# Side-chain changes in a minibinder against a dinitrogenase cofactor biosynthesis domain

The target is a bacterial dinitrogenase iron-molybdenum cofactor biosynthesis domain-containing protein.

Target sequence: MNSKNRSPHIKHASWGRLEIDGKAEPYKDAKLFPGGSRDWNWRETGTSHNPGIQISDVQELLDHGATIVVLSRGMAECLQVPRETLDFLKKRQITAHVLPTKEAVALYNKLSETEPVGGLFHTTC

Starting minibinder: GEEEEEEFDEEEEEAIVRSFYEILKEDGFAYSVEEFLKRFPNANFSEKMKEIYQKALDLYKKENQ

Modelled complex:
């Protein structure tokens, strides 16, 4: 709804820890989107490392106005991204970047300066 | 430089071991390094990460055999 709100900036990322500018508490897994962030709780959607990130995981990013999404695969790249999730995003003309977590953080931060970017961040395996 | 790799101090390494142990516990499989990399295509393990994973595998086997 508030498409003019900036996507929050990631201050720091390390194993098991994601620190967001303006938030006192770090995340382990996080959804970031234009206007906010929250815990990414895999039990809400039934997500696991394999088969990976579900359509329902990315839907909230789109609901908050993201037109570009950055999907992190974990620090060791163990988190999968199923083809159907990528196809769903492509059908909706959403650009998706699938990257290891540290590269995902870097790209997300760069895009967040000028774009309504969303991101899913997994900071462990 | 740009090649600065984070090193894992002892606490970080233990956390990584526990993260891998959790995957093994939930899957109920004692994947070898090779089996793990086959089941998780495109997983990218440095030699250091393989050593850490092996510690998790050894711990899992010890506790669950």
């Amino acid at each position: 709804m508030n498409s003019k709100n900036r996507s929050p900036h990631i201050k720091h990322a390390s194993w098991g820890r994601l620190e967001i500018d303006g938030k006192a508490e770090p995340y382990k897994d996080a959804k970031l989107f234009p206007g906010g962030s929250r815990d990414w709780n895999w039990r809400e959607t039934g997500t696991s490392h394999n088969p990976g990130i579900q359509i329902s995981d990315v839907q909230e990013l789109l609901d908050h106005g993201a037109t570009i999404v950055v999907l992190s695969r974990g620090m060791a790249e163990c988190l999968q991204v199923p083809r159907e999730t990528l196809d769903f995003l492509k059908k909706r003309q959403i650009t998706a970047h699938v990257l290891p977590t540290k590269e995902a953080v870097a790209l997300y931060n760069k895009l967040s300066e000028t774009e309504p970017v969303g991101g899913l961040f997994h900071t462990t395996c | 430089g740009e090649e600065e790799e984070e090193e894992f101090d002892e606490e970080e390494e233990e956390a990584i071991v526990r993260s891998f142990y959790e995957i093994l516990k939930e899957d109920g499989f004692a994947y070898s390094v090779e089996e793990f990399l086959k089941r998780f295509p495109n997983a990218n393990f440095s030699e250091k990460m393989k050593e850490i994973y092996q510690k998790a595998l050894d711990l899992y086997k010890k506790e669950n055999q």

All structures and binding outcomes here are computed predictions, not measurements.

## Asn42Gln

Asn42Gln is predicted to leave binding essentially unchanged. This binder loop residue hydrogen-bonds to the target's Arg73 through its backbone as asparagine, and through its longer side chain as glutamine. Binder Glu26 also gains contacts with target Ser48 and His49, without evident benefit. The starting design remains the current lead.

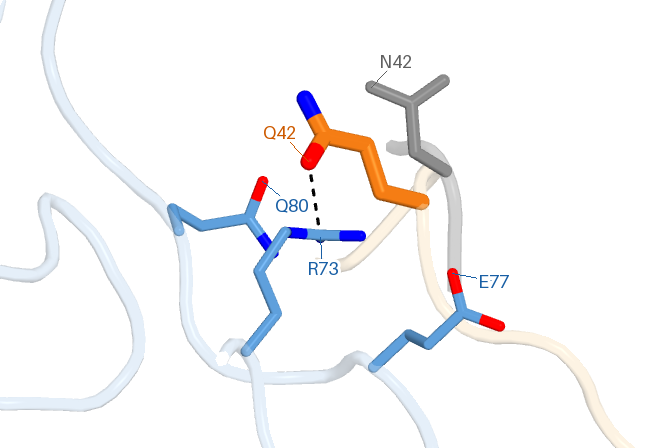
Asn42Gln beside target Arg73, Glu77 and Gln80, with the old side chain gray, the new one orange and target residues blue. Dashes in these pictures mark polar contacts in a single prediction; the text counts only contacts that most of the models share.

## Ile16Leu

In the binder's first helix, Ile16Leu is predicted to diminish binding. Isoleucine rests against the target's Trp15, whereas the mutant cannot be placed reliably on the target. Since the two side chains are equal in size, the position of the branch may matter here.

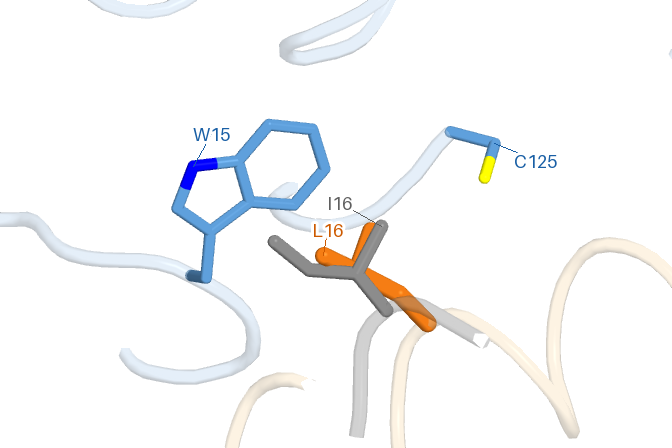
Ile16Leu with target Trp15 and Cys125.

## Met49Tyr

Met49Tyr, in the third helix, is predicted to boost binding and becomes the current lead. Methionine only grazes the target's Trp15, while tyrosine lies against both Trp15 and Ala76, suggesting that a broad ring fills this space better. Binder Ile23 also reaches target Cys78, and binder Glu26 engages target Ser48 and His49, although the backbone hydrogen bond to target Arg73 is lost.

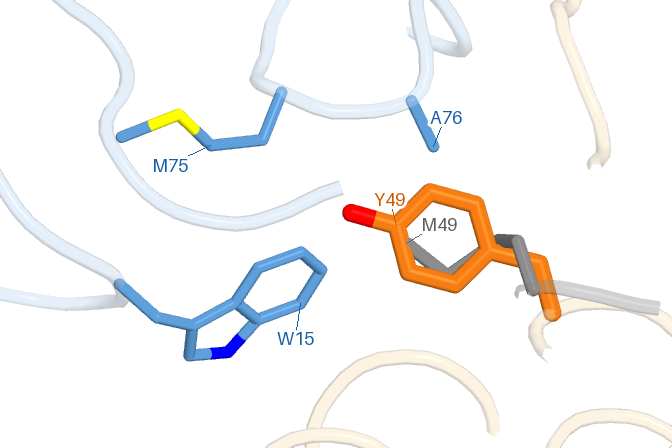
Met49Tyr with target Trp15, Met75 and Ala76.

## Tyr49Ile

Predicted binding diminishes with Tyr49Ile, so tyrosine stays. The shorter, branched side chain loses target Ala76 and scarcely reaches Trp15. Binder Phe8 gains contact with that tryptophan, but binder Ser19 lets go of it. Together with methionine, this mutant suggests that position 49 needs reach and a flat surface as well as hydrophobicity.

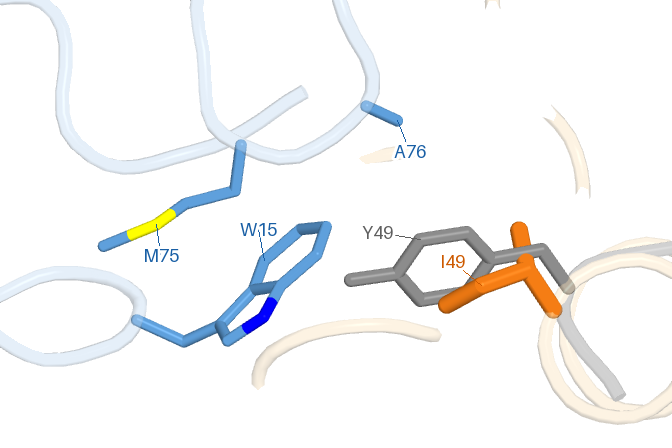
Tyr49Ile beside target Trp15, Met75 and Ala76.

## Glu26Ile and Asn42Trp

Together, Glu26Ile and Asn42Trp are predicted to diminish binding. Isoleucine in the first helix cannot reproduce glutamate's hydrogen bonds to the target's His49. The loop tryptophan finds target Asn50, Cys78 and Gln80, but the binder shifts, and its Phe20 and Ile23 lose packing. New loop contacts apparently fail to offset the helix's losses, though neither change can be blamed alone.

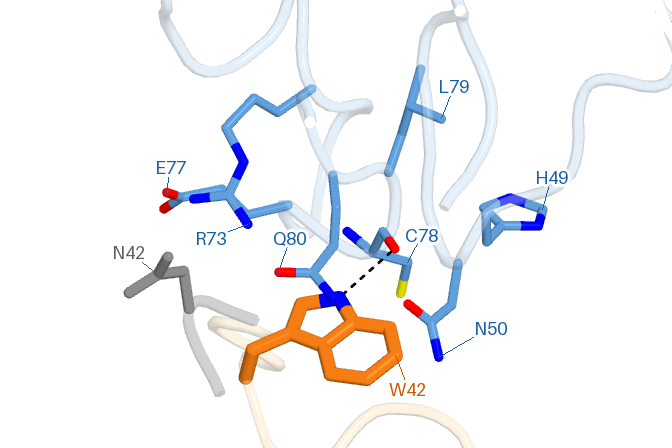
Asn42Trp among target His49, Asn50, Arg73, Cys78 and Gln80.

## Phe20Leu

Phe20Leu is predicted to diminish binding sharply. In the current lead, this first-helix ring sits against the target's Ala76 and Cys125; with leucine, no dependable bound arrangement emerges. A smaller aliphatic side chain probably cannot cover the same surface.

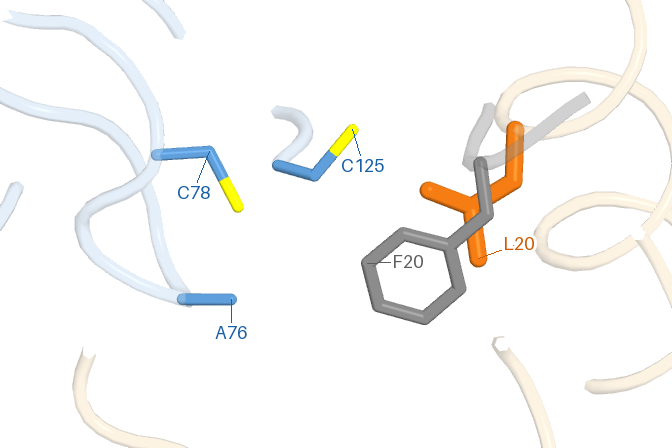
Phe20Leu laid onto the earlier design's pose, with target Ala76, Cys78 and Cys125.

## Ser19Trp

Ser19Trp greatly diminishes predicted binding. The small first-helix serine both touches and hydrogen-bonds to the target's Trp15, and the mutant has no trustworthy placement. Tryptophan removes the hydroxyl and adds considerable bulk, plausibly crowding a spot where the helix runs close to the target.

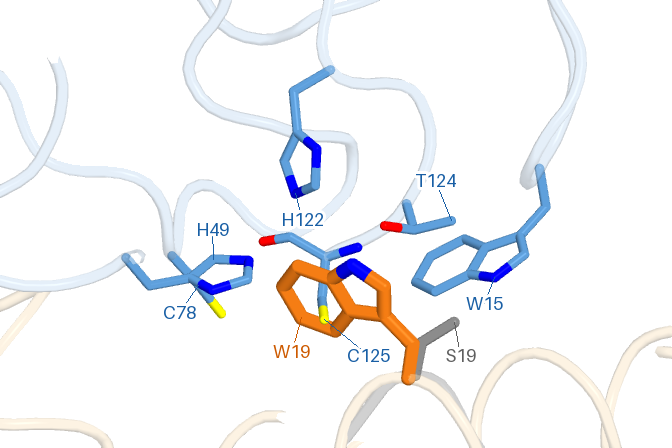
Ser19Trp laid onto the earlier design's pose, near target Trp15, His122, Thr124 and Cys125.

## Pro41Ser

Binding is predicted to hold steady with Pro41Ser, which is not carried forward. The loop proline only brushes target Gln80, whereas serine hydrogen-bonds to the backbone of target Ala76. However, binder Asn44 loses its own backbone bond to that alanine and its packing against target Glu77, so the loop seems to trade one attachment for another.

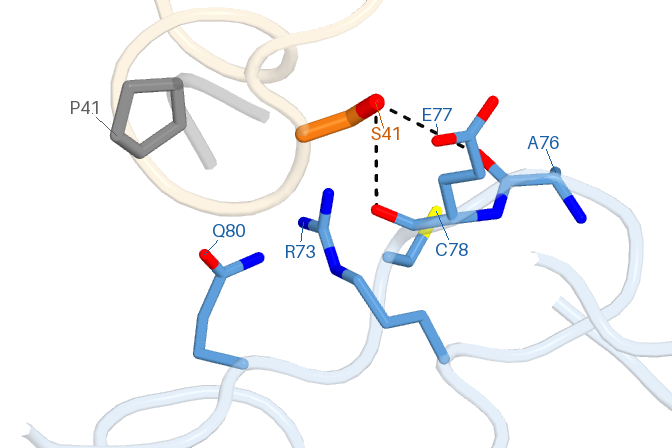
Pro41Ser with the old binder laid onto the new pose, near target Ala76, Glu77 and Gln80.

## Phe20Tyr and Asn44Arg

The combination of Phe20Tyr and Asn44Arg is predicted to boost binding greatly, making it the current lead. Loop Arg44 preserves the backbone hydrogen bond to target Ala76, leans against that residue, and replaces a neutral side chain's hydrogen bond to target Glu77 with a salt bridge. Binder Tyr20 keeps target Cys125 but gives up Ala76, while binder Phe45 and Tyr49 lose contact with target Cys78 and Trp15, respectively. Charge pairing is an attractive explanation, but this mutant does not separate the two changes.

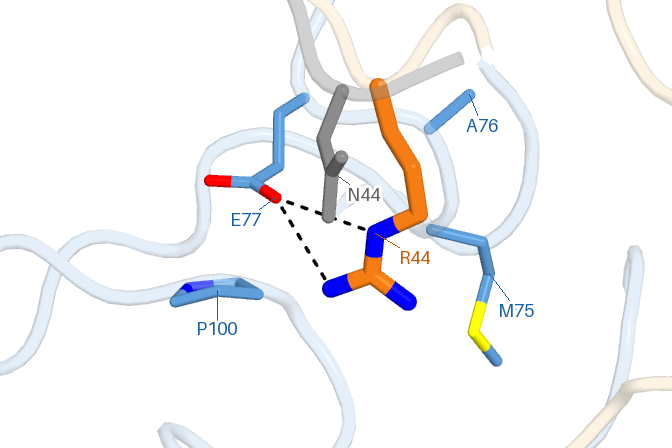
Asn44Arg with target Met75, Ala76, Glu77 and Pro100.

## Ala15Ile

A boost in binding is predicted for Ala15Ile, which joins the current lead. Alanine in the first helix hardly reaches the target's Trp15; isoleucine offers its ring a larger nonpolar surface. Binder Phe8 and Glu12 also close on the tryptophan, while binder Ser19 leaves it and hydrogen-bonds to target Thr124. Fuller enclosure of the ring may account for the gain.

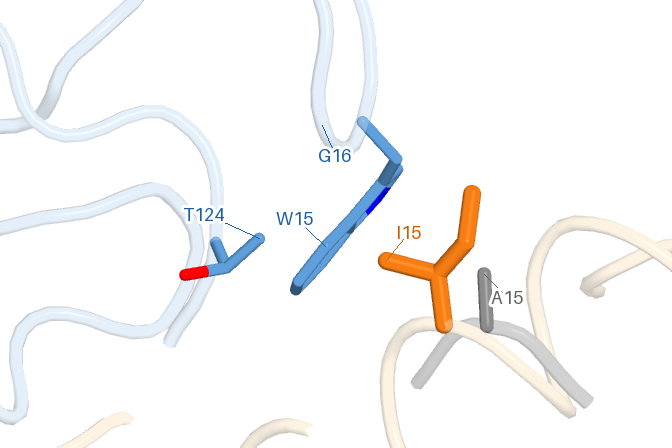
Ala15Ile beside target Trp15, Gly16 and Thr124.

## Phe36Arg

Phe36Arg, in the second helix, is predicted to diminish binding severely. The phenylalanine now makes only glancing contact with target Cys78, so direct contacts do not explain why the mutant lacks a reliable binding mode. The ring may support the binder's own helical packing, a role poorly suited to a charged residue.

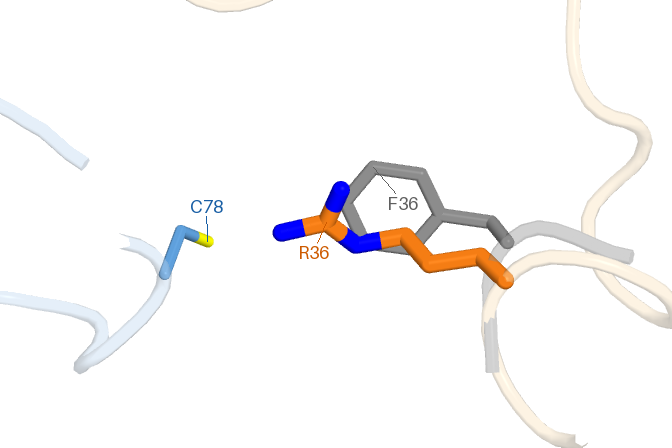
Phe36Arg laid onto the earlier design's pose, with target Cys78.

## Ser19Glu

With Ser19Glu, predicted binding diminishes steeply. Serine hydrogen-bonds to target Thr124 and the backbone of Cys125. Glutamate still bonds to Thr124 and adds a salt bridge to target Lys28, but loses Cys125. As with tryptophan, a larger residue may fit poorly here, even when it finds a charged partner.

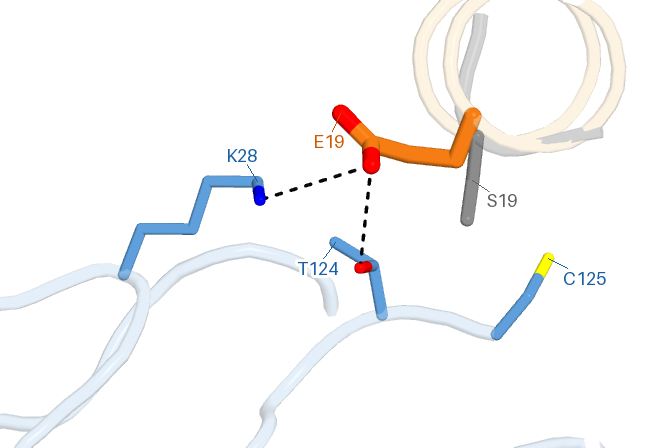
Ser19Glu with target Lys28, Thr124 and Cys125.

## Tyr20Trp

Tyr20Trp is predicted to diminish binding drastically. Tyrosine nestles against the target's Cys125, while the tryptophan mutant finds no convincing position on the target. Taken with the leucine result, this suggests a site shaped for a single aromatic ring.

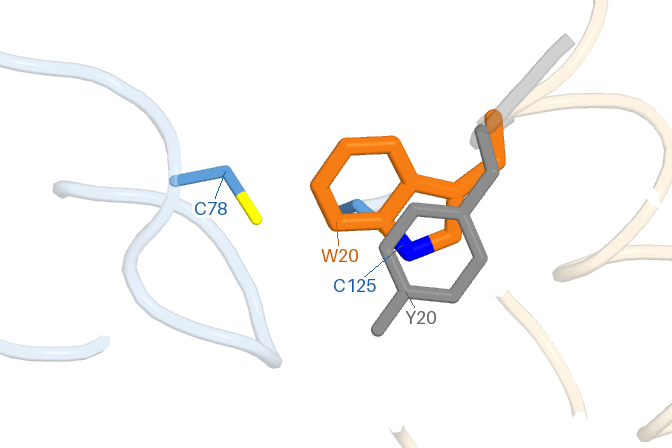
Tyr20Trp laid onto the earlier design's pose, beside target Cys78 and Cys125.

## Phe8Met

Phe8Met diminishes predicted binding. From the loop before the first helix, phenylalanine reaches the target's Trp15, whereas flexible methionine makes no lasting target contact. Binder Ser19 also loses its hydrogen bonds to target Thr124 and Cys125, hinting that the aromatic contact helps seat the adjoining helix.

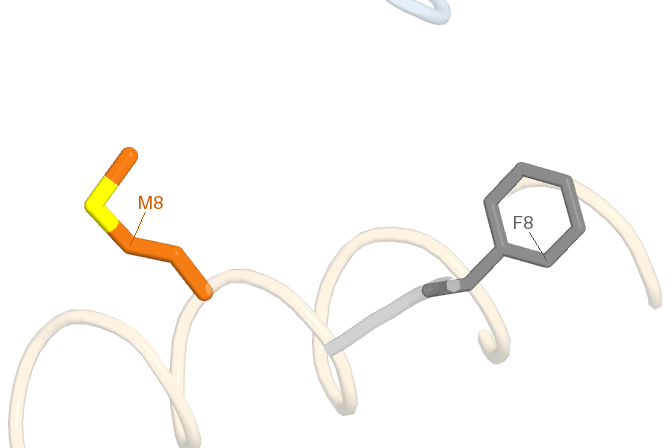
Phe8Met with the old binder laid onto the new pose and no target residue near enough to draw.

## Glu12Lys and Arg44Ile

Pairing Glu12Lys with Arg44Ile is predicted to diminish binding greatly. Lysine in the first helix still touches target Trp15. Isoleucine in the loop remains against target Ala76 but loses both the backbone hydrogen bond to it and the salt bridge to target Glu77. Binder Phe8, Ser19 and Glu26 lose contacts too. A loosened loop is a plausible cause, although the charge reversal at position 12 may contribute.

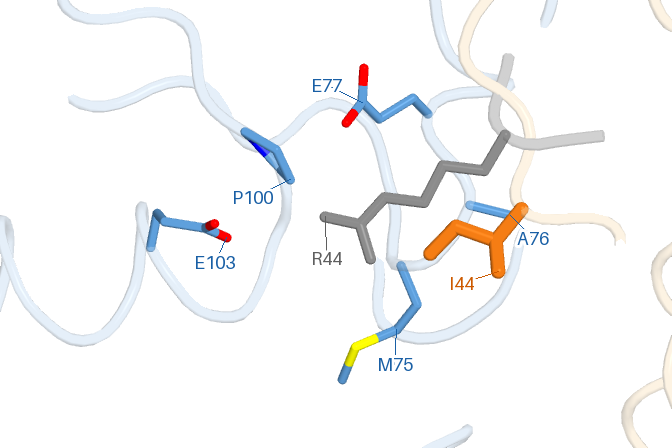
Arg44Ile with target Met75, Ala76, Glu77, Pro100 and Glu103.

## Glu12Ile and Tyr20Phe

Predicted binding diminishes sharply when Glu12Ile accompanies Tyr20Phe. Local contacts explain little: isoleucine retains target Trp15, and phenylalanine keeps target Cys125 while regaining Ala76. Elsewhere, binder Phe8 and Ile15 release the tryptophan, and binder Ser19 loses its bond to target Thr124. Either change could be disturbing how the first helix sits.

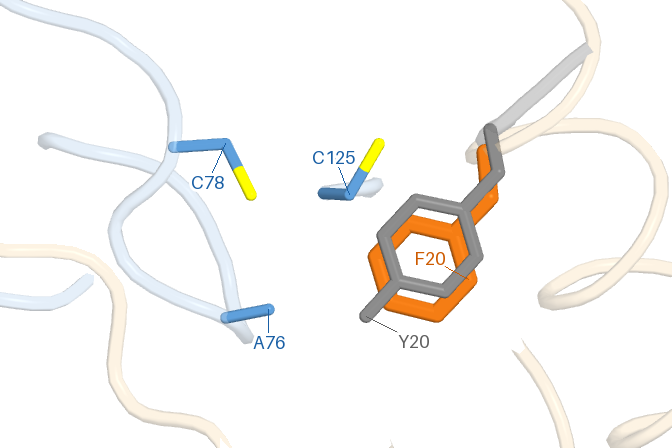
Tyr20Phe beside target Ala76, Cys78 and Cys125.

## Ala43Trp

Ala43Trp is predicted to diminish binding severely. The loop alanine tucks against the target's Cys78, and no reliable complex is obtained with tryptophan. A space that suits a methyl group probably cannot accept an indole without displacing the loop.

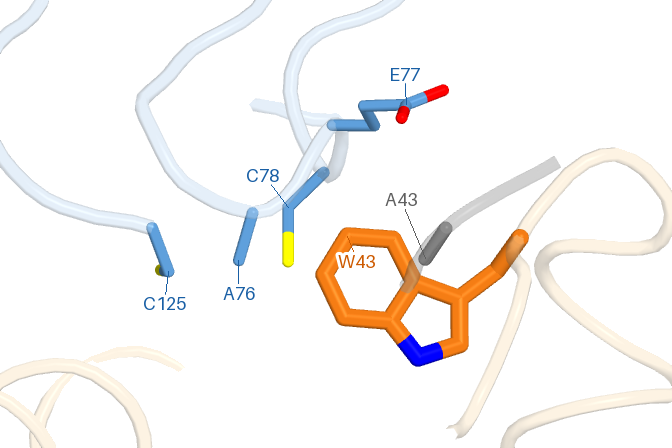
Ala43Trp laid onto the earlier design's pose, with target Ala76, Glu77, Cys78 and Cys125.

## Phe40Leu and Arg44Lys

Phe40Leu with Arg44Lys is predicted to leave binding about the same, and neither loop change is kept. Leucine holds target His49 and Cys78 but loses Asn50. Lysine retains the backbone bond to target Ala76 and lies along Glu77 without a salt bridge. New backbone hydrogen bonds from binder Pro41 to target Arg73 and Gln80 may compensate, but the salt bridge appears dispensable in this setting.

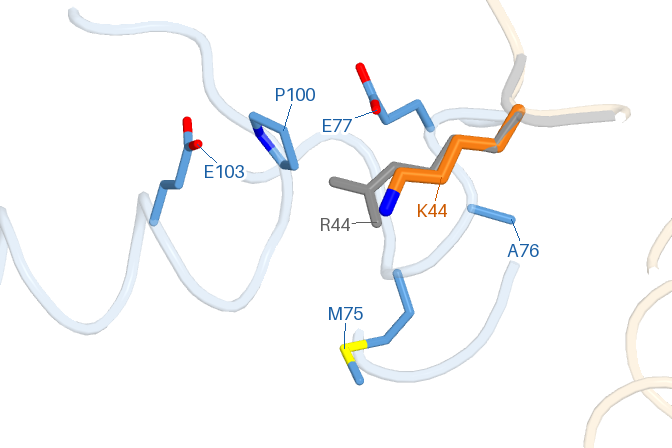
Arg44Lys with target Met75, Ala76, Glu77, Pro100 and Glu103.

## Met49Tyr, Phe20Tyr, Asn44Arg and Ala15Ile together

The best design carries these four changes, which together are predicted to boost binding greatly over the start, with a confidently modelled interface.

Final sequence: GEEEEEEFDEEEEEIIVRSYYEILKEDGFAYSVEEFLKRFPNARFSEKYKEIYQKALDLYKKENQ

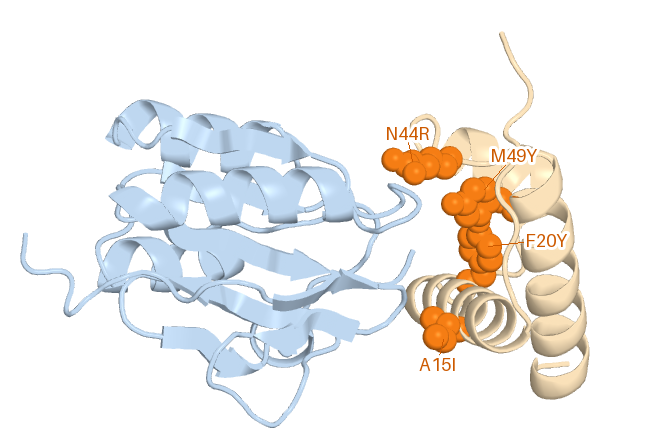
The final complex, with the target pale blue, the binder pale orange and side chains that differ from the start as orange spheres.

The predictions favor a binder that surrounds the target's Trp15, using aromatic rings at positions 8 and 49, isoleucines at 15 and 16, and Glu12 alongside. Facing target Thr124 and Cys125, they favor a small hydrogen-bonding serine at 19 and a single aromatic ring at 20, tyrosine in the best design. Binder Ile23 and Phe40 provide nonpolar cover for target His49 and Cys78, while binder Glu26 hydrogen-bonds to that histidine.

In the binder's loop, the preferred pattern is a small residue at 43 and a long, positively charged one at 44, lying along target Glu77 with its backbone bonded to Ala76. The predictions argue against bulk at 19 or 43, leucine or tryptophan at 20, and arginine in place of the ring at 36. They also favor judging the interface as a whole, since a new contact can come at the expense of established ones.